# Shaping a nanobody against ribosomal protein eL30

The target is the archaeal large ribosomal subunit protein eL30.

Target sequence: MPKAKVRIEDELKILVNTGKVILGAKRTLHMLKLGKLKMVIVAKNCPSPYYEDIIETCEIANVPYIIYSGSGKALGFACKRPHVISALGIIDFGSSRLDTFIERKQEKGAE

Starting nanobody, numbered sequentially rather than by an antibody scheme: QVQLQESGGGLVQPGGSLRLSCAASGTVVILGKMGWYRQAPGKERELVASITSLGNTNYAESVEGRFTISRDNVKNTLYLQMNSLKPEDTAMYYCRDIFFDSWGQGTQVTVSS

This is the structural model for those sequences.
Amino acid sequence: MPKAKVRIEDELKILVNTGKVILGAKRTLHMLKLGKLKMVIVAKNCPSPYYEDIIETCEIANVPYIIYSGSGKALGFACKRPHVISALGIIDFGSSRLDTFIERKQEKGAE
Amino acid sequence: QVQLQESGGGLVQPGGSLRLSCAASGTVVILGKMGWYRQAPGKERELVASITSLGNTNYAESVEGRFTISRDNVKNTLYLQMNSLKPEDTAMYYCRDIFFDSWGQGTQVTVSS
Repeated sequence: MPKAKVRIEDELKILVNTGKVILGAKRTLHMLKLGKLKMVIVAKNCPSPYYEDIIETCEIANVPYIIYSGSGKALGFACKRPHVISALGIIDFGSSRLDTFIERKQEKGAE
Repeated sequence: QVQLQESGGGLVQPGGSLRLSCAASGTVVILGKMGWYRQAPGKERELVASITSLGNTNYAESVEGRFTISRDNVKNTLYLQMNSLKPEDTAMYYCRDIFFDSWGQGTQVTVSS
């Protein structure tokens, strides 16, 4: 279904203001292993072994993820933070439209 | 939402080859898991192959050894190399962003006897 584009940087601002997020690669991996995350965003330059471990854990747990093509510095800036964010985990999408990245046929909602 | 557009379908004789492409636009992100699906007339849409951002692949048994899925993360493009085509491979082939349920409009592959 062709739709208007989701601009991730705009949605990240909304997400951090209205949702519940885990910031940082180590904390994201921890919460991911606990099954607490609905979605993960990983910066392209997230350090090994966190990059690989987060992605593999997402695939095992069937947790949606994307790779942000900018650096962790750029991801931090998109989240309006003064520091590098190598990965983040989403607990609650808030008012962001990042929930449209979840499979609609078996929609579980962002709530 | 990512917009997906397939190309490369066509008419081919049994034993022939085709290469499908799928261009993803509308985002600057690298999609985590993508796949090719197909739907023959009167049948349900089925997974043909999938590939993750790390290059891990999965194939339907009916195409394993004949089809190769690949992706170019720089161009944000998904490919399916189809070799040794059989009449039963005739179908509409769809590109999909698996995690986020975005589909292309499809490209027809017809393997005529």

The structures we discuss are computed, and every effect on binding is a computational prediction, not an experimental measurement.

## The loops along the target's Y65–S69 stretch

Our first step makes three swaps in the nanobody: G32N, S53T and I98W. The backbone of G32 in CDR1 hydrogen-bonds to target Y65, S53 in CDR2 bonds to the same tyrosine, and I98 in CDR3 has no consistent partner. The variant is strongly disfavored by the calculation and cannot be placed reliably on the target. Crowding near Y65 is one possibility. The starting design remains our reference, the best design so far, on which each step builds.

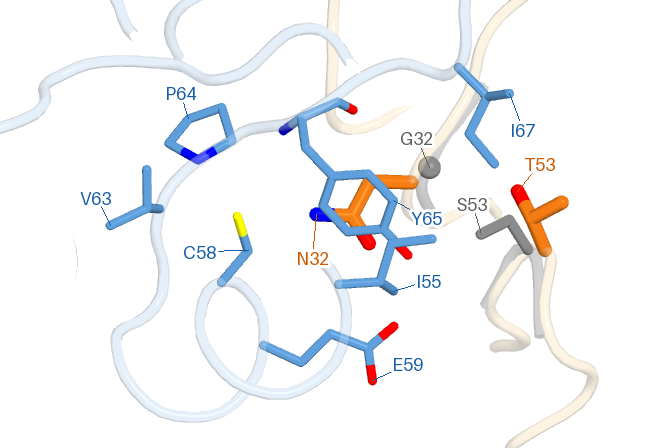
S53T and G32N, overlaid on the earlier pose near target E59, Y65 and I67, with old side chains gray, new ones orange and target residues blue. Only one of the repeated predictions is pictured each time, with dashes for its possible hydrogen bonds; the discussion ignores those that don't recur across predictions.

Step two changes CDR3 with I98K, F99L and D101E. Binder F99 rests against target P64 and Y65, D101 grazes target E103, R104 and K105, and I98 holds nothing steadily. This one comes out far behind in the prediction. No dependable pose emerges, so we cannot separate the lost ring from the other changes.

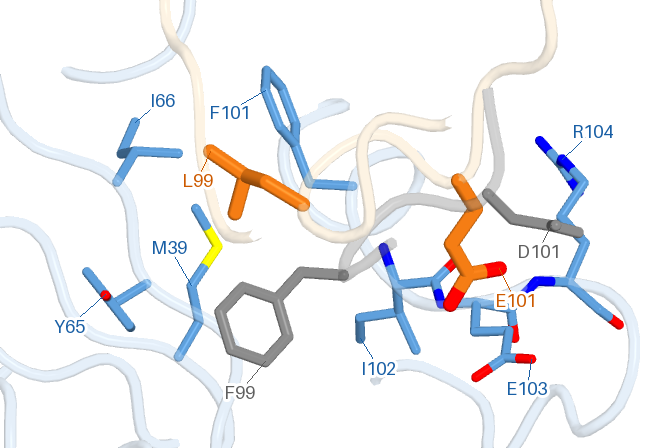
F99L and D101E, overlaid on the earlier pose near target Y65, F101 and E103.

Next is I30V alone. In CDR1, I30 lies against target I67, and their backbones share a hydrogen bond. The calculation disfavors the swap heavily and finds no convincing placement. Valine is only one carbon smaller and keeps the same backbone groups, which suggests that the side chain's fit matters.

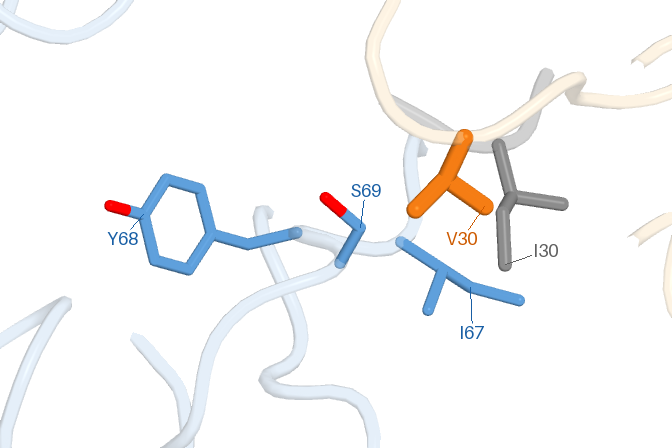
I30V, overlaid on the earlier pose beside target I67, Y68 and S69.

Step four combines G26W, V28H and L31V in CDR1. G26 brushes target K5 and V6, V28 makes a backbone hydrogen bond to target S69, and L31 has no lasting contact. The variant comes out ahead in the prediction, and all three swaps enter the reference.

H28 keeps the bond to S69 and adds a backbone-to-backbone one, hydrogen-bonds to target E9, and leans on E9 and Y68. W26 finds no steady partner, V31 just reaches target Y65 and I66, and binder G32 gains a backbone pairing with Y65. The loop may sit better along the target strand, though no single swap can take the credit.

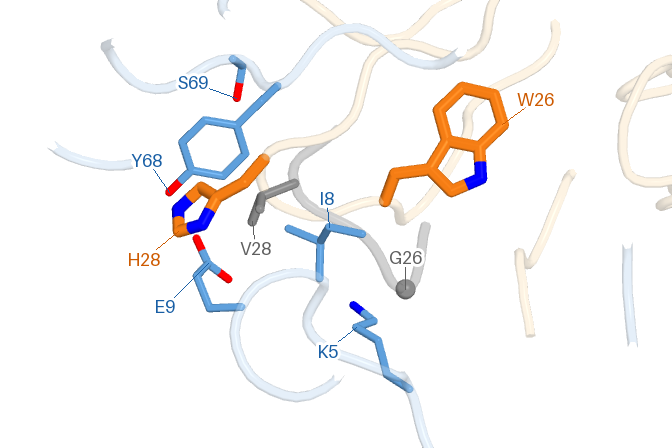
V28H and G26W with target K5, I8, E9, Y68 and S69.

Now we try G32V, F99L and F100V. G32 bonds through its backbone to target Y65, F99 covers target P64 and Y65, and F100 nestles among target M39, I66, F101 and I102. The prediction puts this variant far behind, without a trustworthy pose. Replacing both rings plausibly gives up hydrophobic contact, and valine may also strain the loop at position 32.

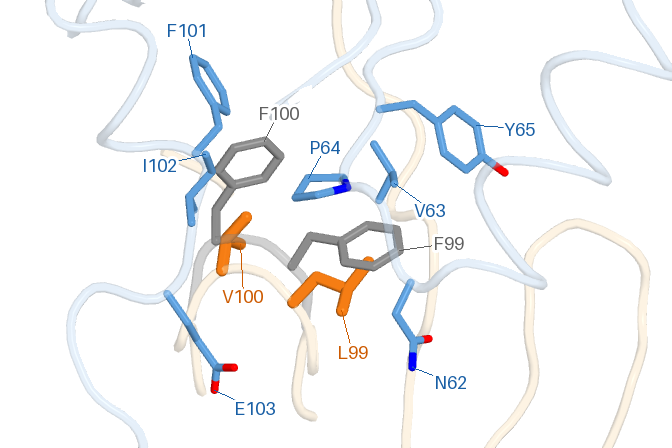
F100V and F99L with target P64, Y65, F101 and I102.

## Around the target's Y51–E59 helix and the neighboring strand

Step six is K33R, at a CDR1 lysine with no stable target contact. It is disfavored by the calculation. Arginine finds no partner either, the pose moves, and binder G32 loses a backbone hydrogen bond to target Y65. Since the charge is unchanged, the larger end group may be disturbing the loop indirectly.

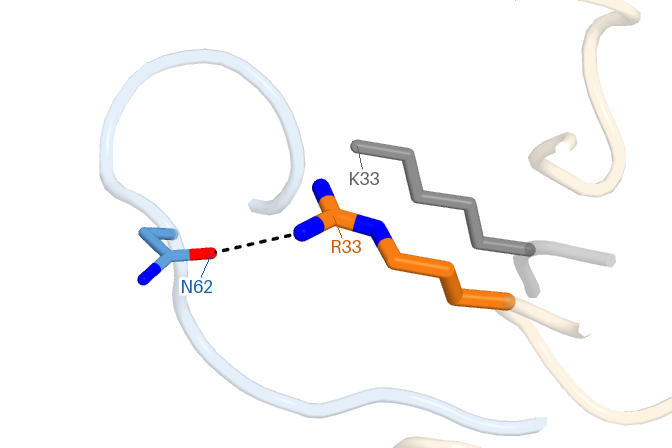
K33R with target N62.

In CDR2, L54R replaces a leucine that sits against I55 on the target helix. It comes out far behind, and the prediction no longer settles on a placement. The helix carries several glutamates, but this spot seems to suit a compact hydrophobic side chain better than a long, charged one.

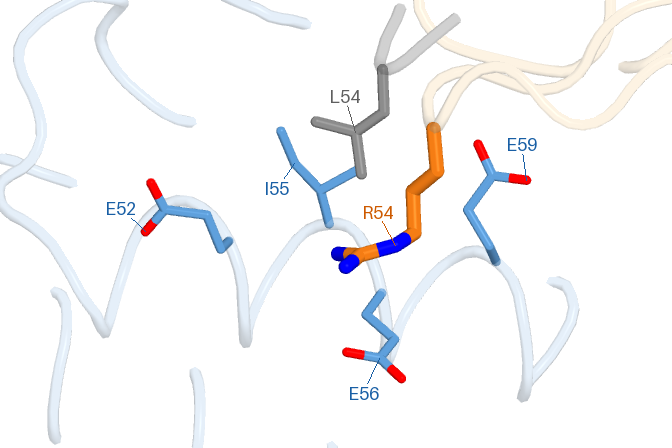
L54R with target E52, I55, E56 and E59.

With I30W we return to the isoleucine that pairs with and presses against target I67. The swap is sharply disfavored by the calculation, leaving no reliable pose. Both a smaller and a much larger hydrophobic residue have now fallen behind, so the requirement is probably one of shape.

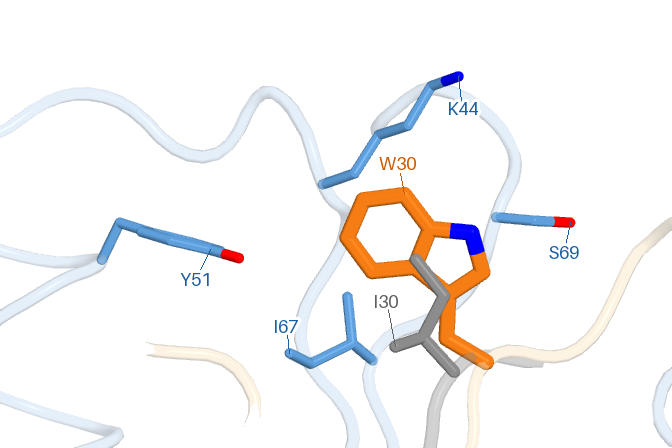
I30W with target K44, Y51, I67 and S69.

Step nine pairs T52L with L54R. T52 contacts target E59, and L54 contacts target I55. The pair lands far behind in the prediction, with its placement unresolved. L54R did that alone, so we learn only that leucine at 52 does not rescue it.

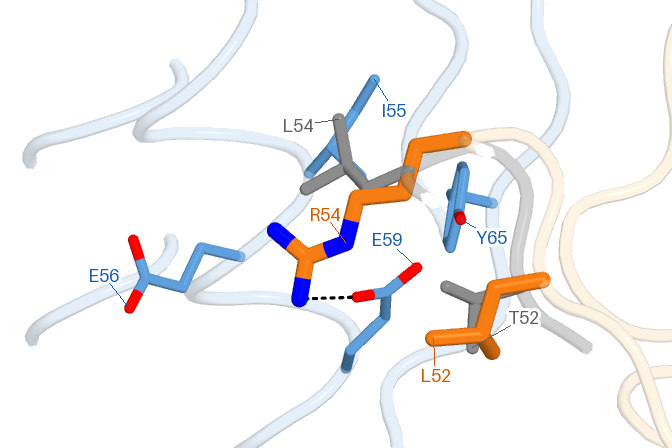
L54R and T52L with target I55, E56, E59 and Y65.

Then come I30T, G32F and S53P. I30 holds target I67, while G32 and S53 both hydrogen-bond to target Y65, which S53 also rests against. The calculation strongly disfavors the set and offers no credible pose. Each swap is a suspect: threonine gives up hydrophobic surface, phenylalanine adds bulk, and proline removes a hydroxyl and a backbone donor.

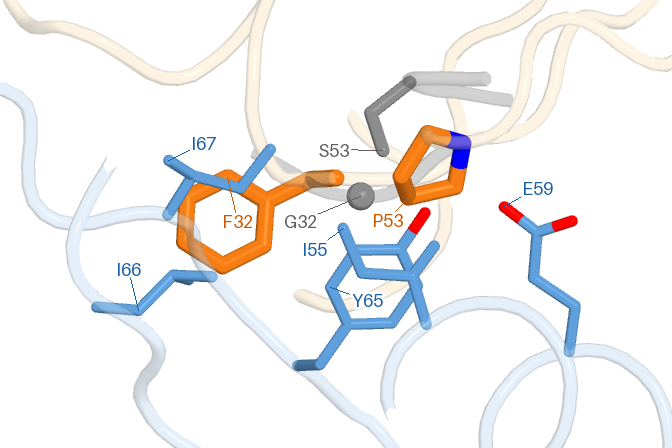
S53P and G32F, overlaid on the earlier pose near target E59, Y65 and I66.

## CDR3 and the target's F101–K105 segment

Step eleven, D101V, replaces a binder aspartate that forms a salt bridge with target K105. The swap is favored by the calculation and joins the reference.

Binder V101 pairs its backbone with that of target F101 and lies against target F101 and E103. Valine is comfortable in extended backbones, and this pairing may be worth more than an exposed salt bridge. Other contacts rearrange too. W26 now hydrogen-bonds to the backbone of target V6 and meets target L98, F99 trades target Y65 for V63, and G32 loses its bonds to Y65.

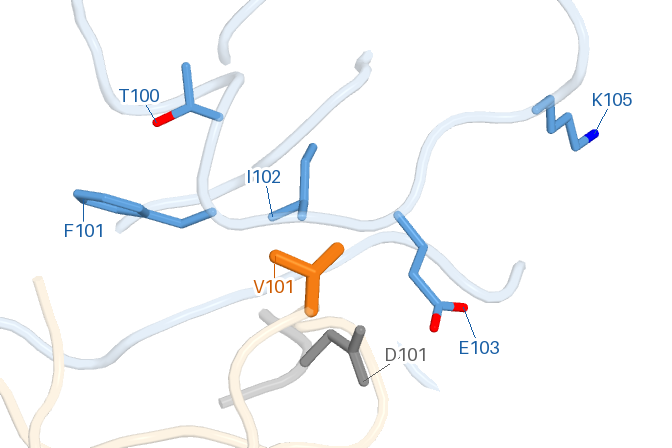
D101V with target T100, F101, I102, E103 and K105.

Next we combine L54Y and F99L. L54 touches target E52 and I55, while F99 lies across target N62, V63 and P64 and pairs with the backbone of target E103. The result comes out far behind in the prediction.

The pose shifts: Y54 meets target Y51 and E52, and L99 meets target E59, P64 and Y65, without the E103 bond. Binder S25 and W26 gain contacts near the target's N-terminus, but W26 loses its bond to V6, T52 its contact with E59, and S53 its backbone bond to Y65. The gains apparently do not cover the losses, and either swap could be responsible.

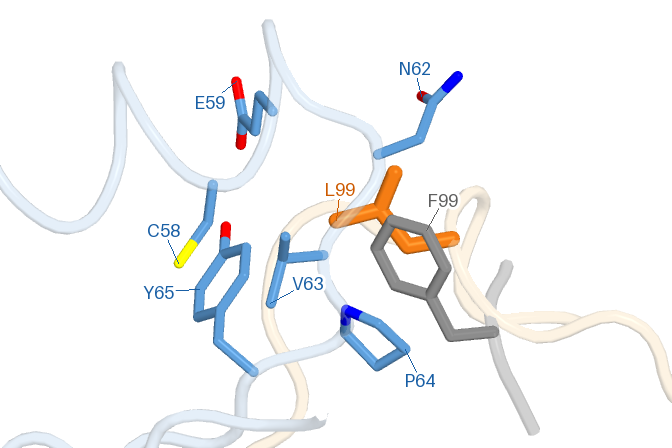
F99L with target E59, N62, V63, P64 and Y65.

## CDR1 and the surrounding contacts

Step thirteen tests G32N by itself. The glycine now only skims target Y65 and I66. The swap is heavily disfavored by the calculation, and no firm pose survives. Such light contacts don't explain this, but the loop may need glycine's small size or unusual backbone angles.

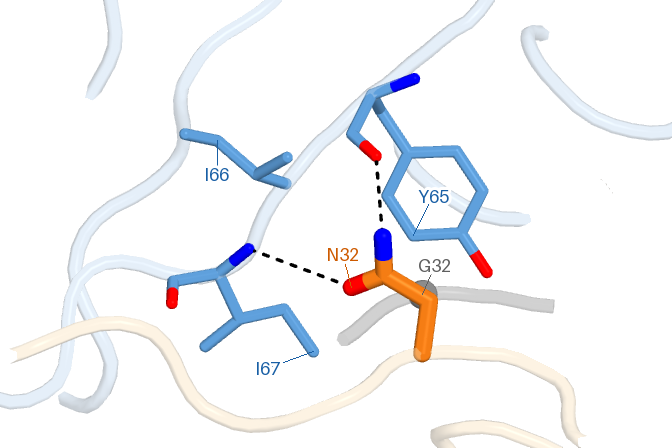
G32N with target Y65, I66 and I67.

Now take W26Q with F100S. W26 bonds to target V6 and rests on target I8, L98 and F101, while F100 sits against target I66, F101 and I102. In the prediction, this pair falls far behind and has no dependable placement. Smaller polar side chains probably cover this hydrophobic patch poorly, though we cannot divide the cost between them.

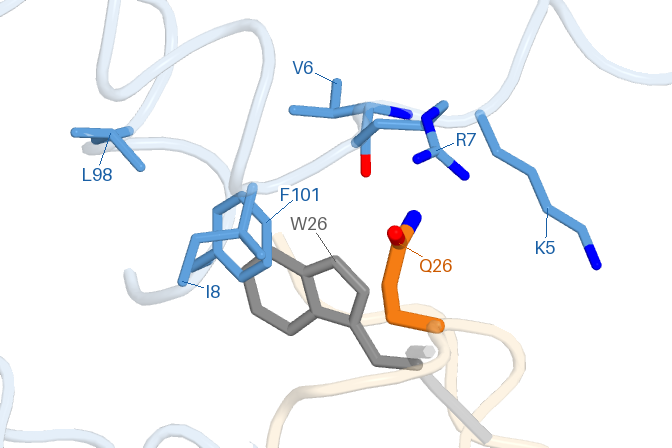
W26Q with target V6, I8, L98 and F101.

Step fifteen makes T27S and V31L, the latter restoring the original leucine. T27 grazes target I8, and V31 has no regular partner. The pair comes out ahead in the prediction and becomes the reference. S27 still only grazes I8, and L31 lightly meets target I66, so these contacts leave the gain unexplained.

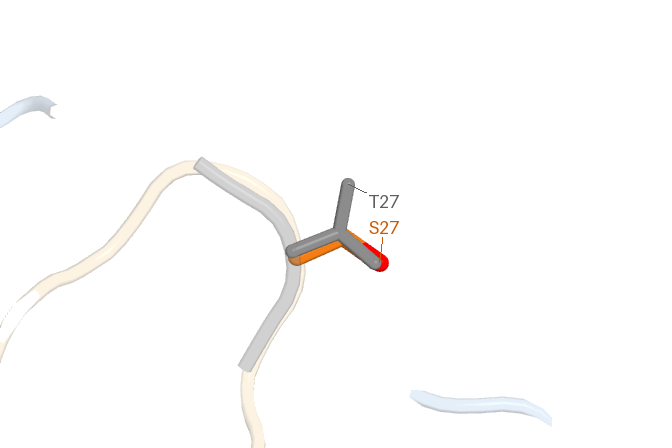
T27S, with no target residue close enough to be drawn.

We turn to T52R and V101F. T52 rests against target E59, and V101 pairs with target F101 while touching it and E103. The calculation disfavors this variant. R52 forms salt bridges with target E56 and E59, and F99 regains target Y65, but the binder's new phenylalanine keeps only the E103 contact. Also lost are the W26 bond to target V6, the S53 bond to Y65 and the L54 contact with target E52. The new charge pairs seem not to repay these scattered losses.

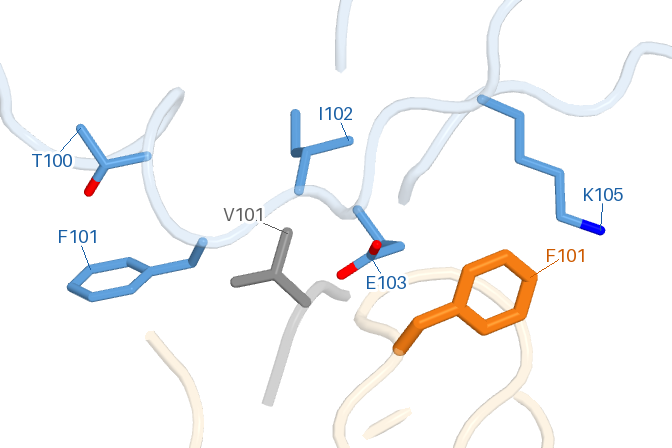
Binder swap V101F with target F101, I102 and E103.

Step seventeen is H28G. The histidine hydrogen-bonds to target E9, leans on E9 and Y68, and holds target S69 through backbone bonds. The variant comes out about level in the prediction, and the reference stays. Glycine loses E9 and Y68 but keeps the S69 bonds, suggesting that the backbone matters more here than the side chain.

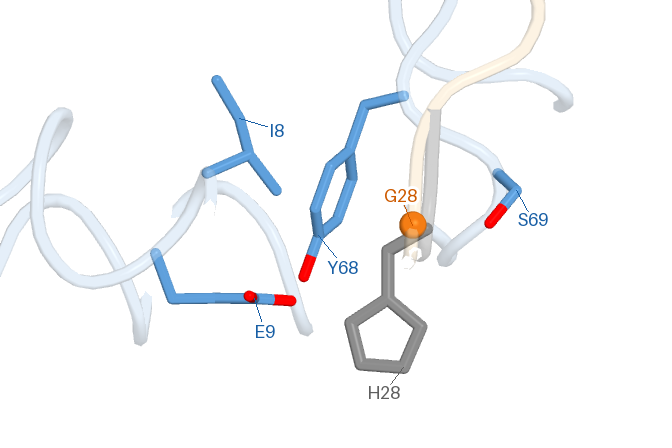
H28G with target I8, E9, Y68 and S69.

## The whole interface

The best design overall is the one from step fifteen, carrying G26W, T27S, V28H and D101V. It comes out far ahead of the start in the prediction, with a confidently modelled interface.

Final sequence: QVQLQESGGGLVQPGGSLRLSCAASWSHVILGKMGWYRQAPGKERELVASITSLGNTNYAESVEGRFTISRDNVKNTLYLQMNSLKPEDTAMYYCRDIFFVSWGQGTQVTVSS

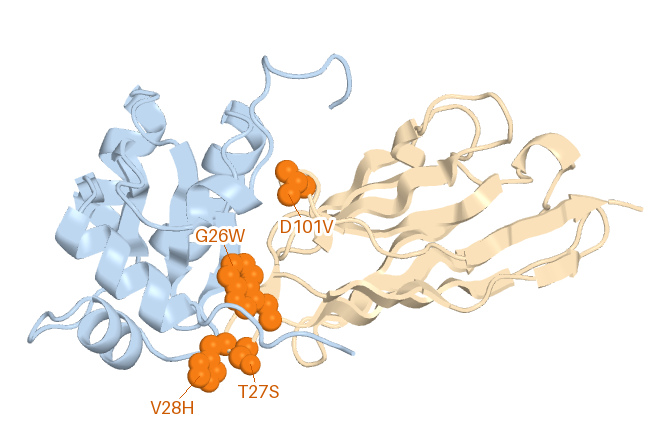
The final complex, with the target pale blue, the binder pale orange and side chains that differ from the start as orange spheres.

So what does eL30 want from a binder? The predictions favor backbone pairing in two places: binder positions 28 and 30 with target S69 and I67, and binder positions 99 and 101 with target E103 and F101. Around those bonds they favor well-fitted hydrophobic side chains, with single swaps supporting isoleucine at 30, leucine at 54 against the helix, and valine at 101.

The favored design also covers the target's I8, I66, L98, F101 and I102 with binder W26, V29 and F100, and lays F99 over target P64, although the aromatic residues were only changed alongside others and V29 never was. Small polar T52 and S53 meet target E59 and Y65, while binder K33 and R96 form salt bridges with target E59 and E103.

In the predictions, position 28 can do without its side chain, while keeping glycine at 32 is favored. They argue against resizing I30, putting arginine at 33 or 54, and combinations that strip the aromatic rings or gain salt bridges at the expense of backbone bonds.